# Reading a minibinder's interface with VgrG

The starting design is an 81-residue minibinder that lays its third strand alongside a target strand and rests its first helix on a neighbouring, largely hydrophobic patch. Its target comes from VgrG, the type VI secretion system tip protein of Thioploca ingrica.

Target sequence: MNAPVFTQDNLLITVHSPLGENQLLFKNLQGEEQLSGLFHFQLELLSESRRIDFNDILGKPLTVQIQFAPEHTRYLHGIVTRFAQADTDSRFTTYYADIRPWLWQLTR

Starting design: NKVLIKVKVKIKDEDEDEEEEEESFTAYSDKNSPEYKKVAKKLESVVTYALKVRKGGKGRRRINLTITQKREEEIEELEEQ

Co-folded model of the target and the binder:
């Protein structure tokens, strides 16, 4: 796989995934919480690759990192429960990923 | 390099049909700049609020948190407006 041209090096919000560094870039997060306290976040992610193997991402951990300062970072950890390819432009393919709490899988 | 951060938080109580304000701010990629630190502090405040309310709310609240991050090449569209 060619090294990505676009990186997360200077971004406030970054994504960590099993695909490796800079393969999925954060664009949008939308989340909601039910009264039970379970969360569901929908992510819009960008990639230079239009050939992501969904088996490398579905059911795997994905972390959204929000870095407020070098020593002050928040993490949103989840398991990818849905992954879909959307539009492609000259530089990026858009992907949507749903993440849910790790305990979600246990509660069924 | 420039990065636009747009954050929207909506809170809807079952007793009231209220929506919270959305906040938009522009962040710069230079982590040493005052603008970056200002935006990061605002983002932390909003995210902490949304996460705390979601976890510890005593009412029947539904919270919708939206965070958008646009890259430099996408920001050019905003500057033309």
């Amino acid at each position: 796989m060619n090294a990505p041209v676009f990186t997360q090096d200077n971004l406030l919000i970054t994504v960590h995934s099993p695909l490796g560094e800079n393969q999925l870039l954060f664009k949008n997060l939308q989340g909601e919480e039910q009264l039970s306290g379970l969360f569901h976040f929908q992510l819009e992610l960008l990639s230079e690759s239009r050939r992501i193997d969904f088996n490398d991402i579905l059911g795997k951990p994905l972390t959204v990192q929000i870095q407020f300062a070098p020593e002050h970072t928040r993490y949103l950890h989840g398991i990818v429960t849905r992954f879909a390819q959307a539009d492609t432009d000259s530089r990026f393919t858009t992907y949507y990923a749903d993440i849910r709490p790790w305990l979600w899988q246990l509660t069924r | 390099n420039k990065v636009l951060i747009k954050v929207k938080v909506k809170i809807k109580d079952e007793d009231e049909d209220e929506e919270e304000e959305e906040e938009s701010f522009t962040a710069y990629s230079d982590k040493n700049s005052p603008e970056y630190k200002k935006v990061a502090k605002k983002l932390e405040s909003v995210v902490t609020y949304a996460l705390k309310v979601r976890k510890g709310g005593k009412g029947r609240r539904r919270i919708n948190l939206t965070i958008t991050q646009k890259r430099e090449e996408e920001i050019e569209e905003l500057e033309e407006q």

Along strand 3, binder I63, L65, I67 and Q69 form backbone hydrogen bonds with target E33, G31, L29 and K27, respectively. Helix 1 covers target L12, F68 and H72, while the loop leading into helix 2 reaches target F92.

All structures and changes in binding here are computed, not measured. Each round makes one or more swaps in the template, meaning the best binder design so far.

## The paired strand and helix 1

Q: In round 1, K31->L/N64->F/Q69->R would be expected to impair recognition of the target. True?

A: True, predicted recognition is impaired, and the starting design remains the template. Binder Q69 normally nestles against target L11, I13 and F26 and hydrogen-bonds to the backbone of target L12 and I13. Binder K31 bonds to target Q67, whereas binder N64 makes only glancing contact. The variant cannot be placed reliably, so its contacts are unknown. Arginine may fit the glutamine's site poorly, but the other swaps could share the blame.

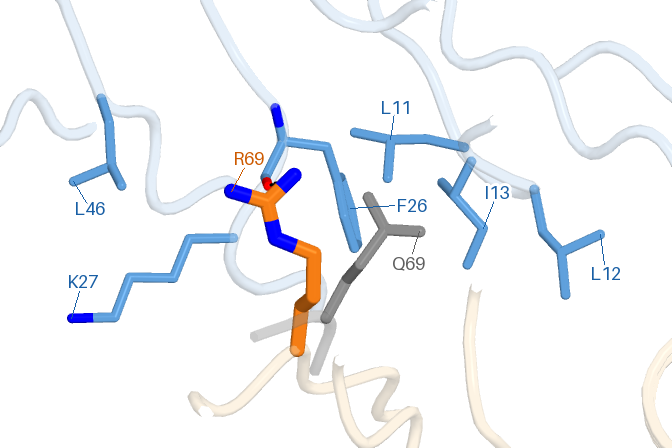
Binder Q69->R near target L11, L12, I13, F26 and K27, with the old side chain gray, the new one orange and target residues blue. Each close-up shows one of several predicted models, with close polar atoms joined by dashes; a bond that most other predictions lack is treated as absent in the text.

Q: Does V39->W/Q69->W/E74->W, in round 2, improve predicted binding?

A: No, it is predicted to bind worse, and the template stays. Binder V39 only grazes target L12, and binder E74 only grazes target K27 and L46, so Q69 is the most engaged binder residue replaced. Again no dependable pose emerges. Tryptophan is much larger than glutamine and probably cannot reproduce its hydrogen bonds.

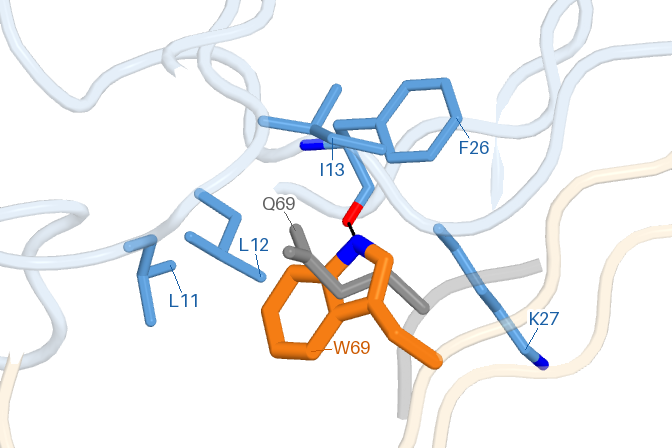
Binder Q69->W beside target L11, L12, I13, F26 and K27.

Q: If we introduce A40->L in round 3, should we expect the binder to improve?

A: No, expect no meaningful change, and the swap is not kept. The alanine touches target F68, and leucine reaches target L12 as well, but binder K31 loses its hydrogen bond to target Q67. Extra hydrophobic contact does not automatically make a better design.

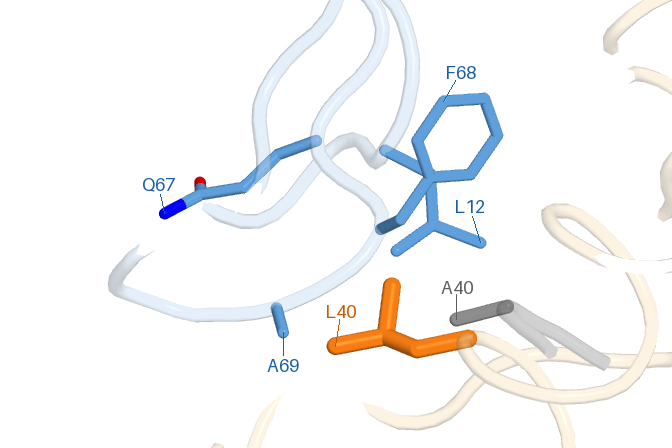
Binder A40->L beside target L12, Q67, F68 and A69.

Q: Round 4's E44->L/L65->K/I67->H would impair modelled recognition. True?

A: True, modelled recognition suffers, and the template stands. Binder E44 hydrogen-bonds to target H72, while binder L65 and I67 lie against target L29 and F26. The variant has no trustworthy pose to compare. One plausible cost is placing charged or polar groups on a hydrophobic surface, where they shed water without finding partners.

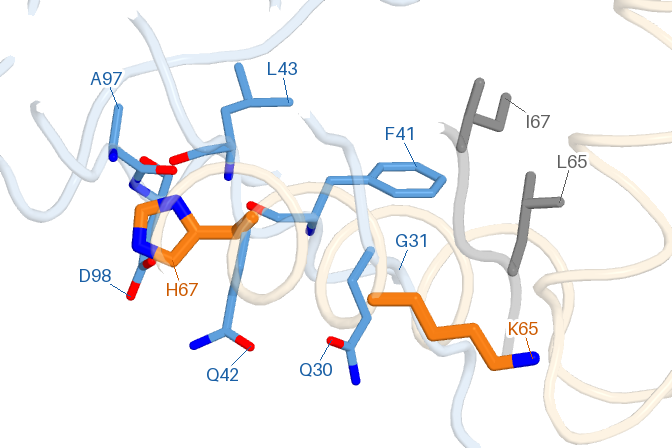
Binder I67->H and L65->K, laid onto the earlier design's pose, near target Q30, G31, F41 and L43.

Q: Does round 5's I63->V raise predicted binding?

A: Yes, predicted binding goes up, and this becomes the template. Valine keeps isoleucine's backbone hydrogen bond with target E33, and both residues are branched in a way that suits strands. Far away, binder E73 gains a hydrogen bond with target R91 involving the backbone. The gain belongs to this swap, though the local contacts do not explain it.

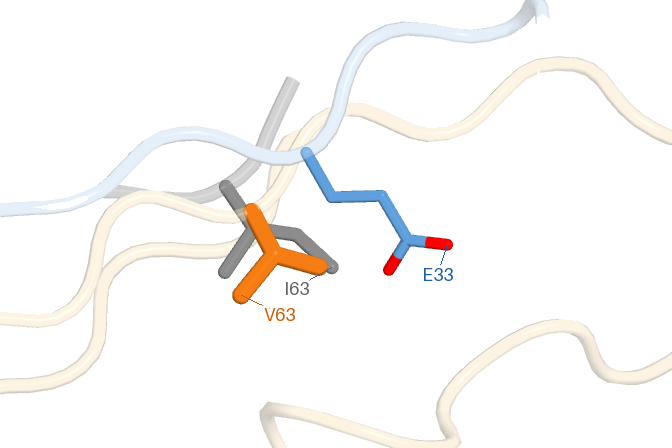
Binder I63->V beside target E33.

Q: If round 6 introduces S29->Y/L43->A/N64->R, should we expect improvement?

A: Yes, improvement is expected, and all three swaps enter the template. Binder R64 turns a simple contact with target E32 into a salt bridge. Binder Y29 meets target L12, where serine meets target N10. Binder A43 gives up leucine's contact with target I66 but still touches target F68. Charge pairing and a less crowded helix face may both help, but their effects cannot be separated.

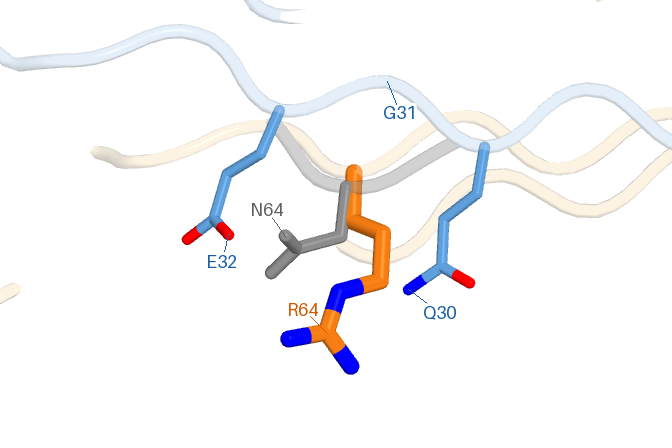
Binder N64->R beside target Q30, G31 and E32.

## The hydrophobic patch and flanking loops

Q: In round 7, E23->F/V53->P/K70->L would weaken predicted recognition. True?

A: Not true; predicted recognition improves, and the template takes all three. Before and after, binder position 23 has no lasting target contact and position 70 merely brushes target K27. Proline brings binder position 53 just within reach of target E33 and G37. Elsewhere, binder F25, A27 and L51 gain contacts with target F68, L12 and F41, while binder Y29 leaves target L12. The benefit may be indirect, through how the binder folds or settles.

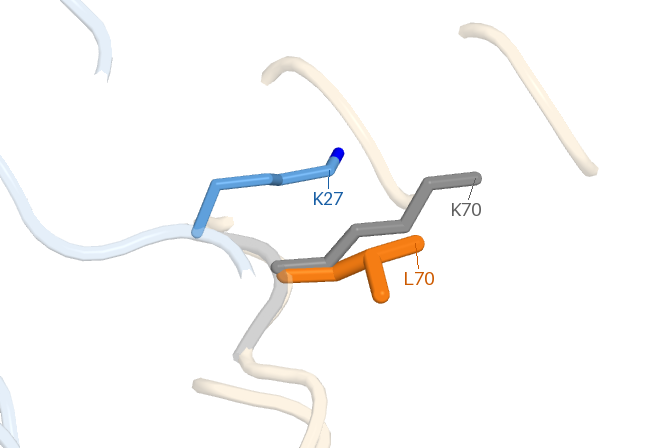
Binder K70->L beside target K27.

Q: Is V47->A/I67->M/E74->Q, in round 8, predicted to bind better?

A: No, it is predicted to bind far worse and is dropped. Binder A47 keeps valine's contact with target R74 and adds target F68. Binder M67 preserves the strand pairing and reaches target I13 and I66. However, binder Q74 loses the salt bridge that glutamate now makes with target K27, and binder F25 and A40 leave target F68. Lost charge pairing and disturbed packing are both plausible causes.

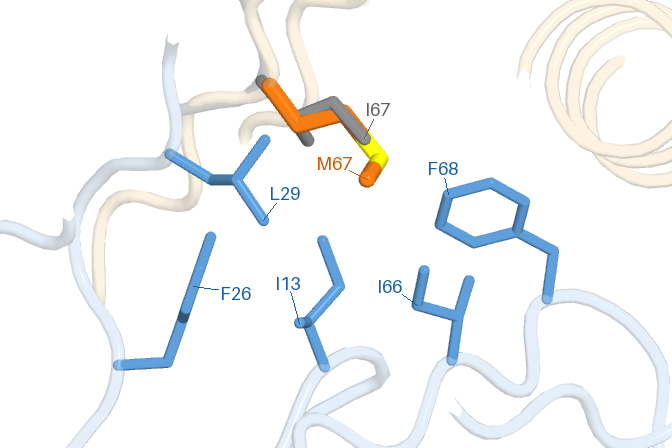
Binder I67->M among target I13, F26, L29, I66 and F68.

Q: With N1->K/A43->K/L65->M in round 9, should we expect a better binder?

A: No, expect a steep decline, so the template is unchanged. Binder position 1 loses only a faint contact with target N10. Binder M65 keeps its backbone bond but trades target L29 for F41. Binder K43 loses alanine's contact with target F68, as does the nearby binder A40. A long, charged lysine probably suits this aromatic surface poorly, though it is not tested alone.

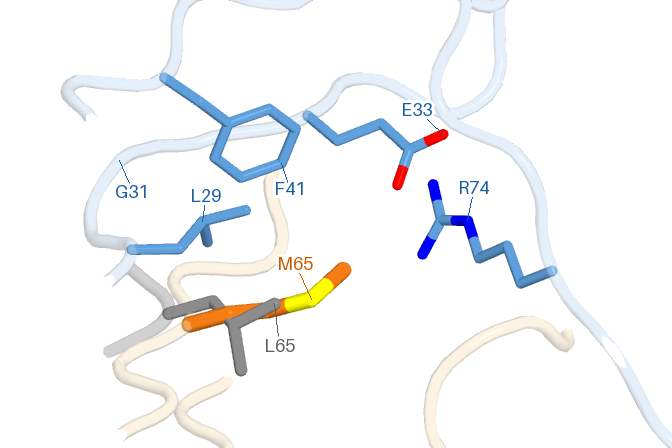
Binder L65->M near target L29, G31 and F41.

Q: Round 10's A43->V/P53->Q/Q69->D would be expected to impair recognition. True?

A: True, predicted recognition falls, and nothing is carried forward. Binder V43 touches target L12 as well as F68, while binder Q53 loses proline's light contacts. Binder D69 retains target F26 and the backbone pairing with target K27, but loses the hydrogen bonds to target L12 and I13. Aspartate is shorter than glutamine and lacks its amide donor, which may contribute.

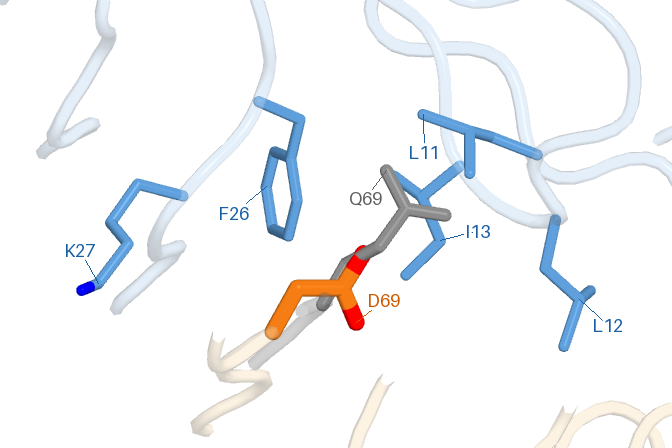
Binder Q69->D beside target L11, L12, I13, F26 and K27.

Q: Does A40->I/Q69->T/E74->Q strengthen modelled binding in round 11?

A: No, modelled binding is much worse, and the template stays. Binder I40 adds target L12 to its F68 contact, as leucine does without benefit in round 3. Binder T69 reduces glutamine's whole network to a faint touch on target L11, and binder Q74 exchanges the salt bridge to target K27 for contact with target F6. Those losses look the likelier causes.

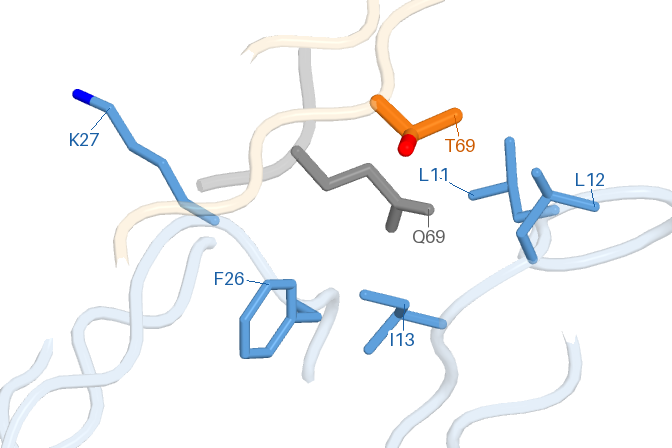
Binder Q69->T beside target L11, L12, I13, F26 and K27.

## The polar rims beside the helices

Q: If round 12 introduces E44->S, should we expect a gain?

A: No, expect about the same predicted binding, and the template keeps glutamate. Either residue touches target H72. Binder K41 also reaches that histidine in the variant, while binder T48 loses its hydrogen bond to target R74. The negative charge at binder position 44 appears dispensable.

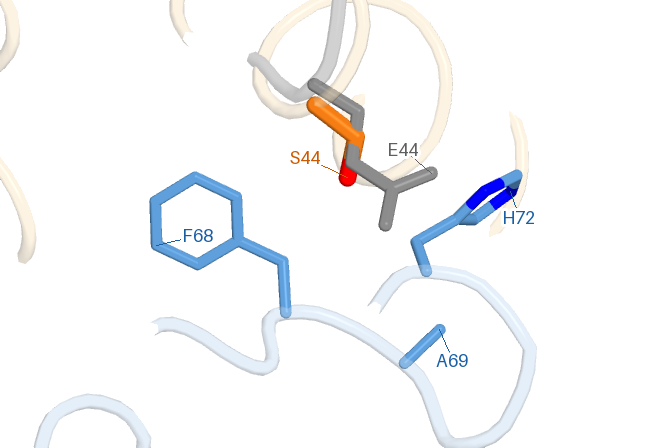
Binder E44->S beside target F68, A69 and H72.

Q: In round 13, L51->V/E74->Y/E77->R would harm predicted recognition. True?

A: True, predicted recognition drops sharply, and the swaps are discarded. Binder V51 no longer reaches target F41 and L76 as leucine does. Binder Y74 leans on target R91 and F92 but forfeits the salt bridge to target K27. Binder R77 replaces a salt bridge to target R91 with a close approach between positive charges. Each swap removes something plausibly useful.

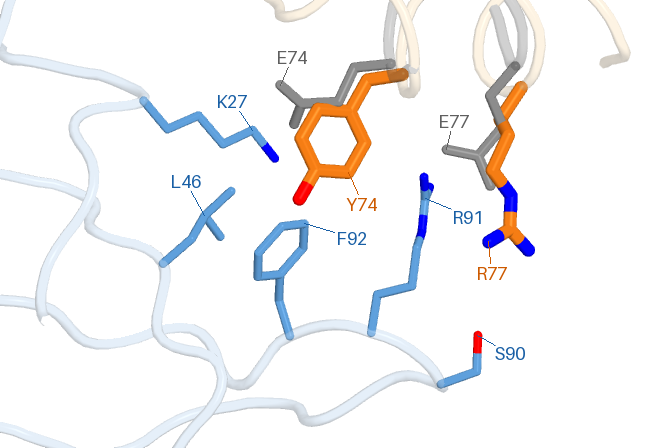
Binder E74->Y and E77->R near target K27, R91 and F92.

Q: Does round 14's A27->L/E44->S/K52->R improve computed binding?

A: Yes, computed binding goes up, making this the template. Binder position 27 moves from target L12 to F68, which binder F25 releases. Binder S44 stays on target H72, and binder R52 skims target R74 as well as E33. Binder K31 gains a hydrogen bond to the backbone of target N10. Since E44->S alone is neutral, the gain probably involves the other swaps or their combination.

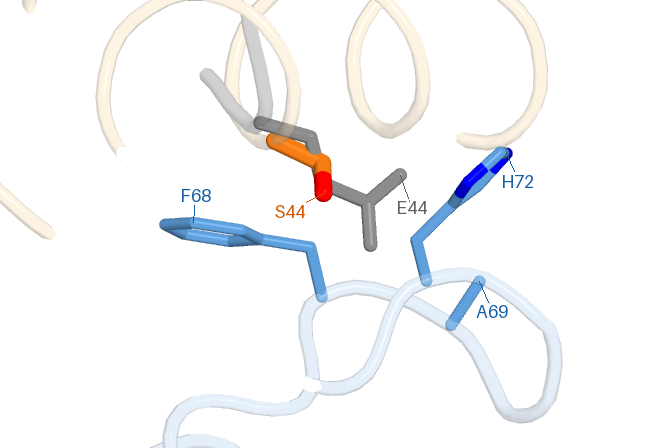
Binder E44->S with target F68, A69 and H72.

Q: If we make E73->D in round 15, should we expect improvement?

A: No, expect a decline, so glutamate stays. Aspartate preserves the salt bridge with target R91 but no longer lies snugly against that residue, and binder Y36 loses its packing with target F68. This isolated swap conserves charge, suggesting that side-chain length matters too.

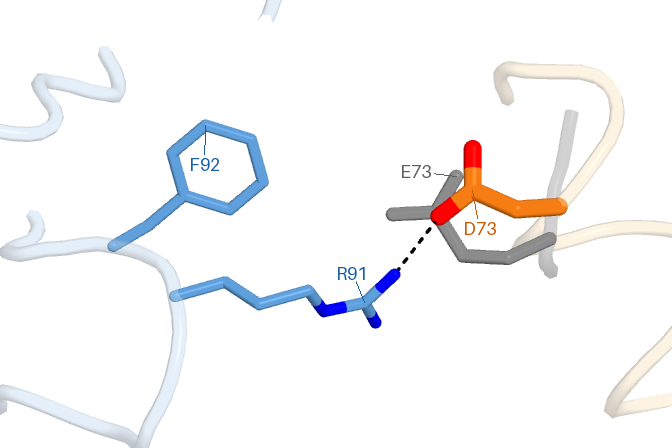
Binder E73->D beside target R91 and F92.

## The loops, helix face and outer strands

Q: Round 16's V3->T/R54->H/L70->Q would impair modelled recognition. True?

A: True, modelled recognition weakens, and the template holds. Binder T3 touches target L12 as valine does, and binder position 70 still only grazes target K27. Binder H54 loses arginine's backbone hydrogen bond with target S36, and binder P53 comes off target G37. A displaced loop is a reasonable, though unproven, explanation.

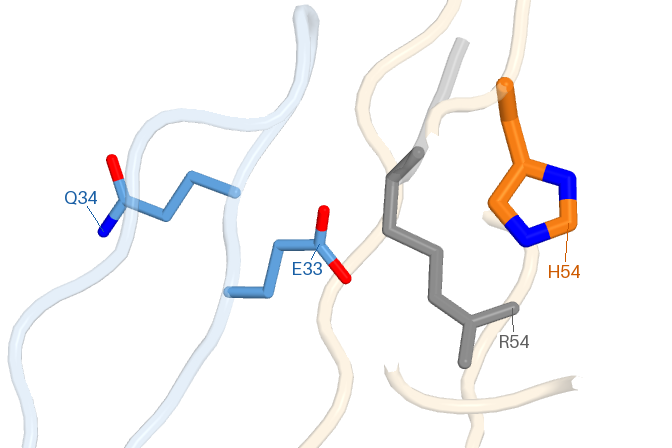
Binder R54->H near target E33 and Q34.

Q: Is A43->L/S44->E/P53->V, in round 17, predicted to improve binding?

A: No, predicted binding is far worse, and these returns to starting residues are not kept. Binder L43 adds target L12 to its F68 contact, binder E44 moves from target H72 to F68, and binder V53 loses target G37. The whole binder shifts, taking its I5 off target L12 and I13. Added bulk on the helix or loss of the rigid proline could unseat it.

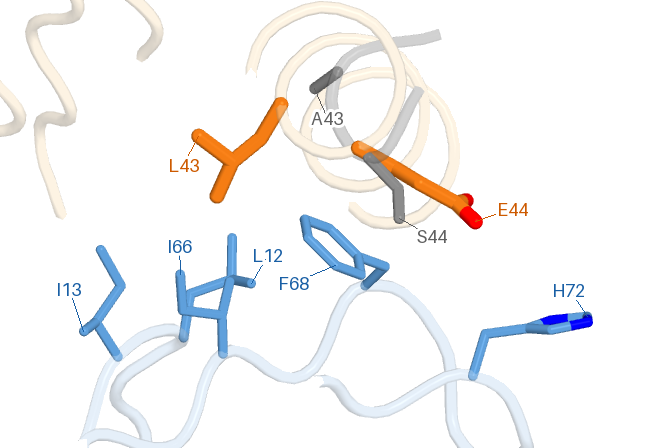
Binder A43->L and S44->E among target L12, I13, I66, F68 and H72.

Q: With A40->Q/S44->T/E74->D in round 18, should we expect the binder to improve?

A: No, expect a large decline, leaving the template as it is. Binder Q40 adds target A69 to its F68 contact, and binder T44 stays on target H72, although binder K41 leaves it. Binder D74 switches its salt bridge from target K27 to R91. The choice of partner may matter, as may putting polar glutamine against an aromatic ring.

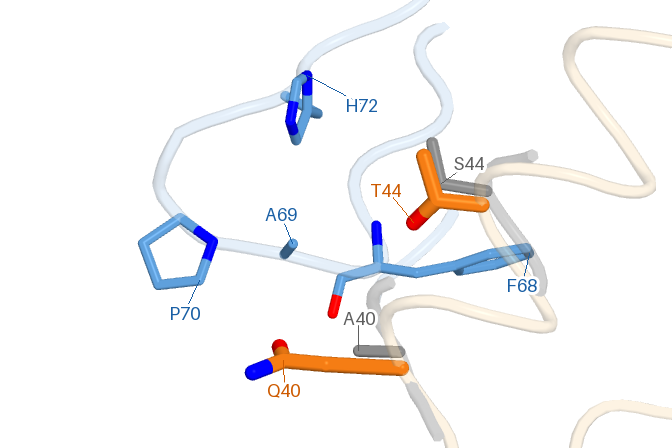
Binder A40->Q and S44->T near target F68, A69, P70 and H72.

Q: In round 19, S24->E would be expected to impair recognition. True?

A: True, predicted recognition is impaired, and serine stays. Neither residue holds a lasting contact with the target. Yet binder V3 leaves target L12, binder K31 loses its bond to target N10, and binder E73 loses its salt bridge to target R91. The effect seems indirect, and the contacts do not reveal its route.

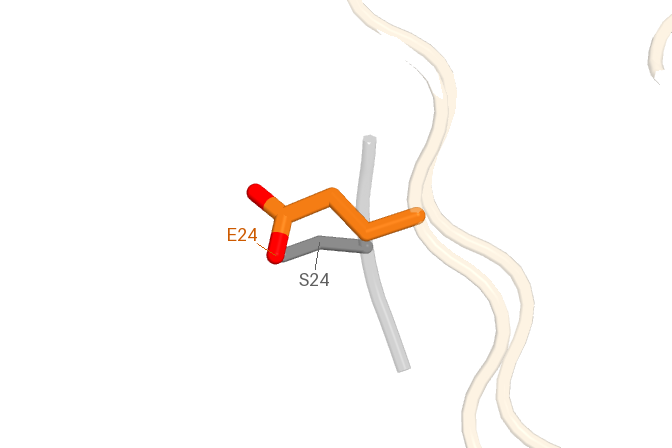
Binder S24->E, with no target residue close enough to be drawn.

## The interface as a whole

The best design is the round 14 template, predicted to be far better than the start. It carries E23->F/A27->L/S29->Y/L43->A/E44->S/K52->R/V53->P/I63->V/N64->R/K70->L.

Final design: NKVLIKVKVKIKDEDEDEEEEEFSFTLYYDKNSPEYKKVAKKASSVVTYALRPRKGGKGRRRVRLTITQLREEEIEELEEQ

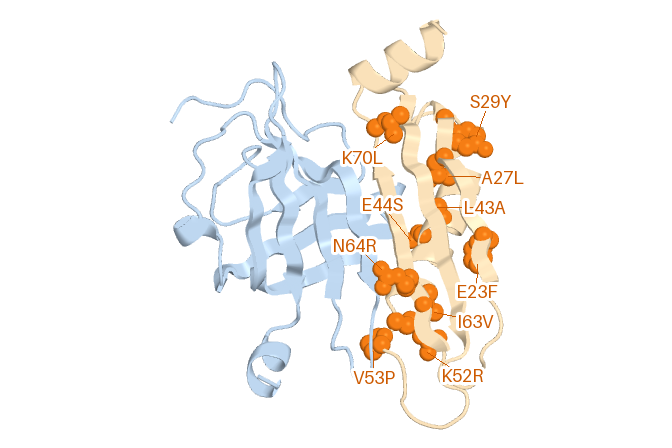
The final complex, with the target pale blue, the binder pale orange and side chains that differ from the start as orange spheres.

Most swaps come in groups, so the preferences at individual positions are largely inferences. The predictions favor a binder strand paired with target K27, L29 and G31, with hydrophobic binder L65 and I67 against target L29 and F26, and a binder arginine near target E32. They favor glutamine at binder position 69, where it bonds to the backbone of target L12 and I13. Every variant replacing it fares worse.

Around target L12, I13 and F68, the predictions favor nonpolar contact from binder I5, L27 and V47, with a small alanine at binder position 43. Binder position 40 accepts alanine or leucine, and position 44 accepts glutamate or serine. Farther along, they favor binder L51 reaching target F41, and the binder's P53 and R54 holding a loop beside target G37 and S36.

Facing target K27 and R91, the predictions favor glutamates at binder positions 73, 74 and 77, with the clearest evidence for length at 73. They argue against shortening or neutralizing those acids, adding bulk or charge at binder position 43, putting polar groups in place of binder L65 and I67, and assuming that a residue outside the interface is free to change.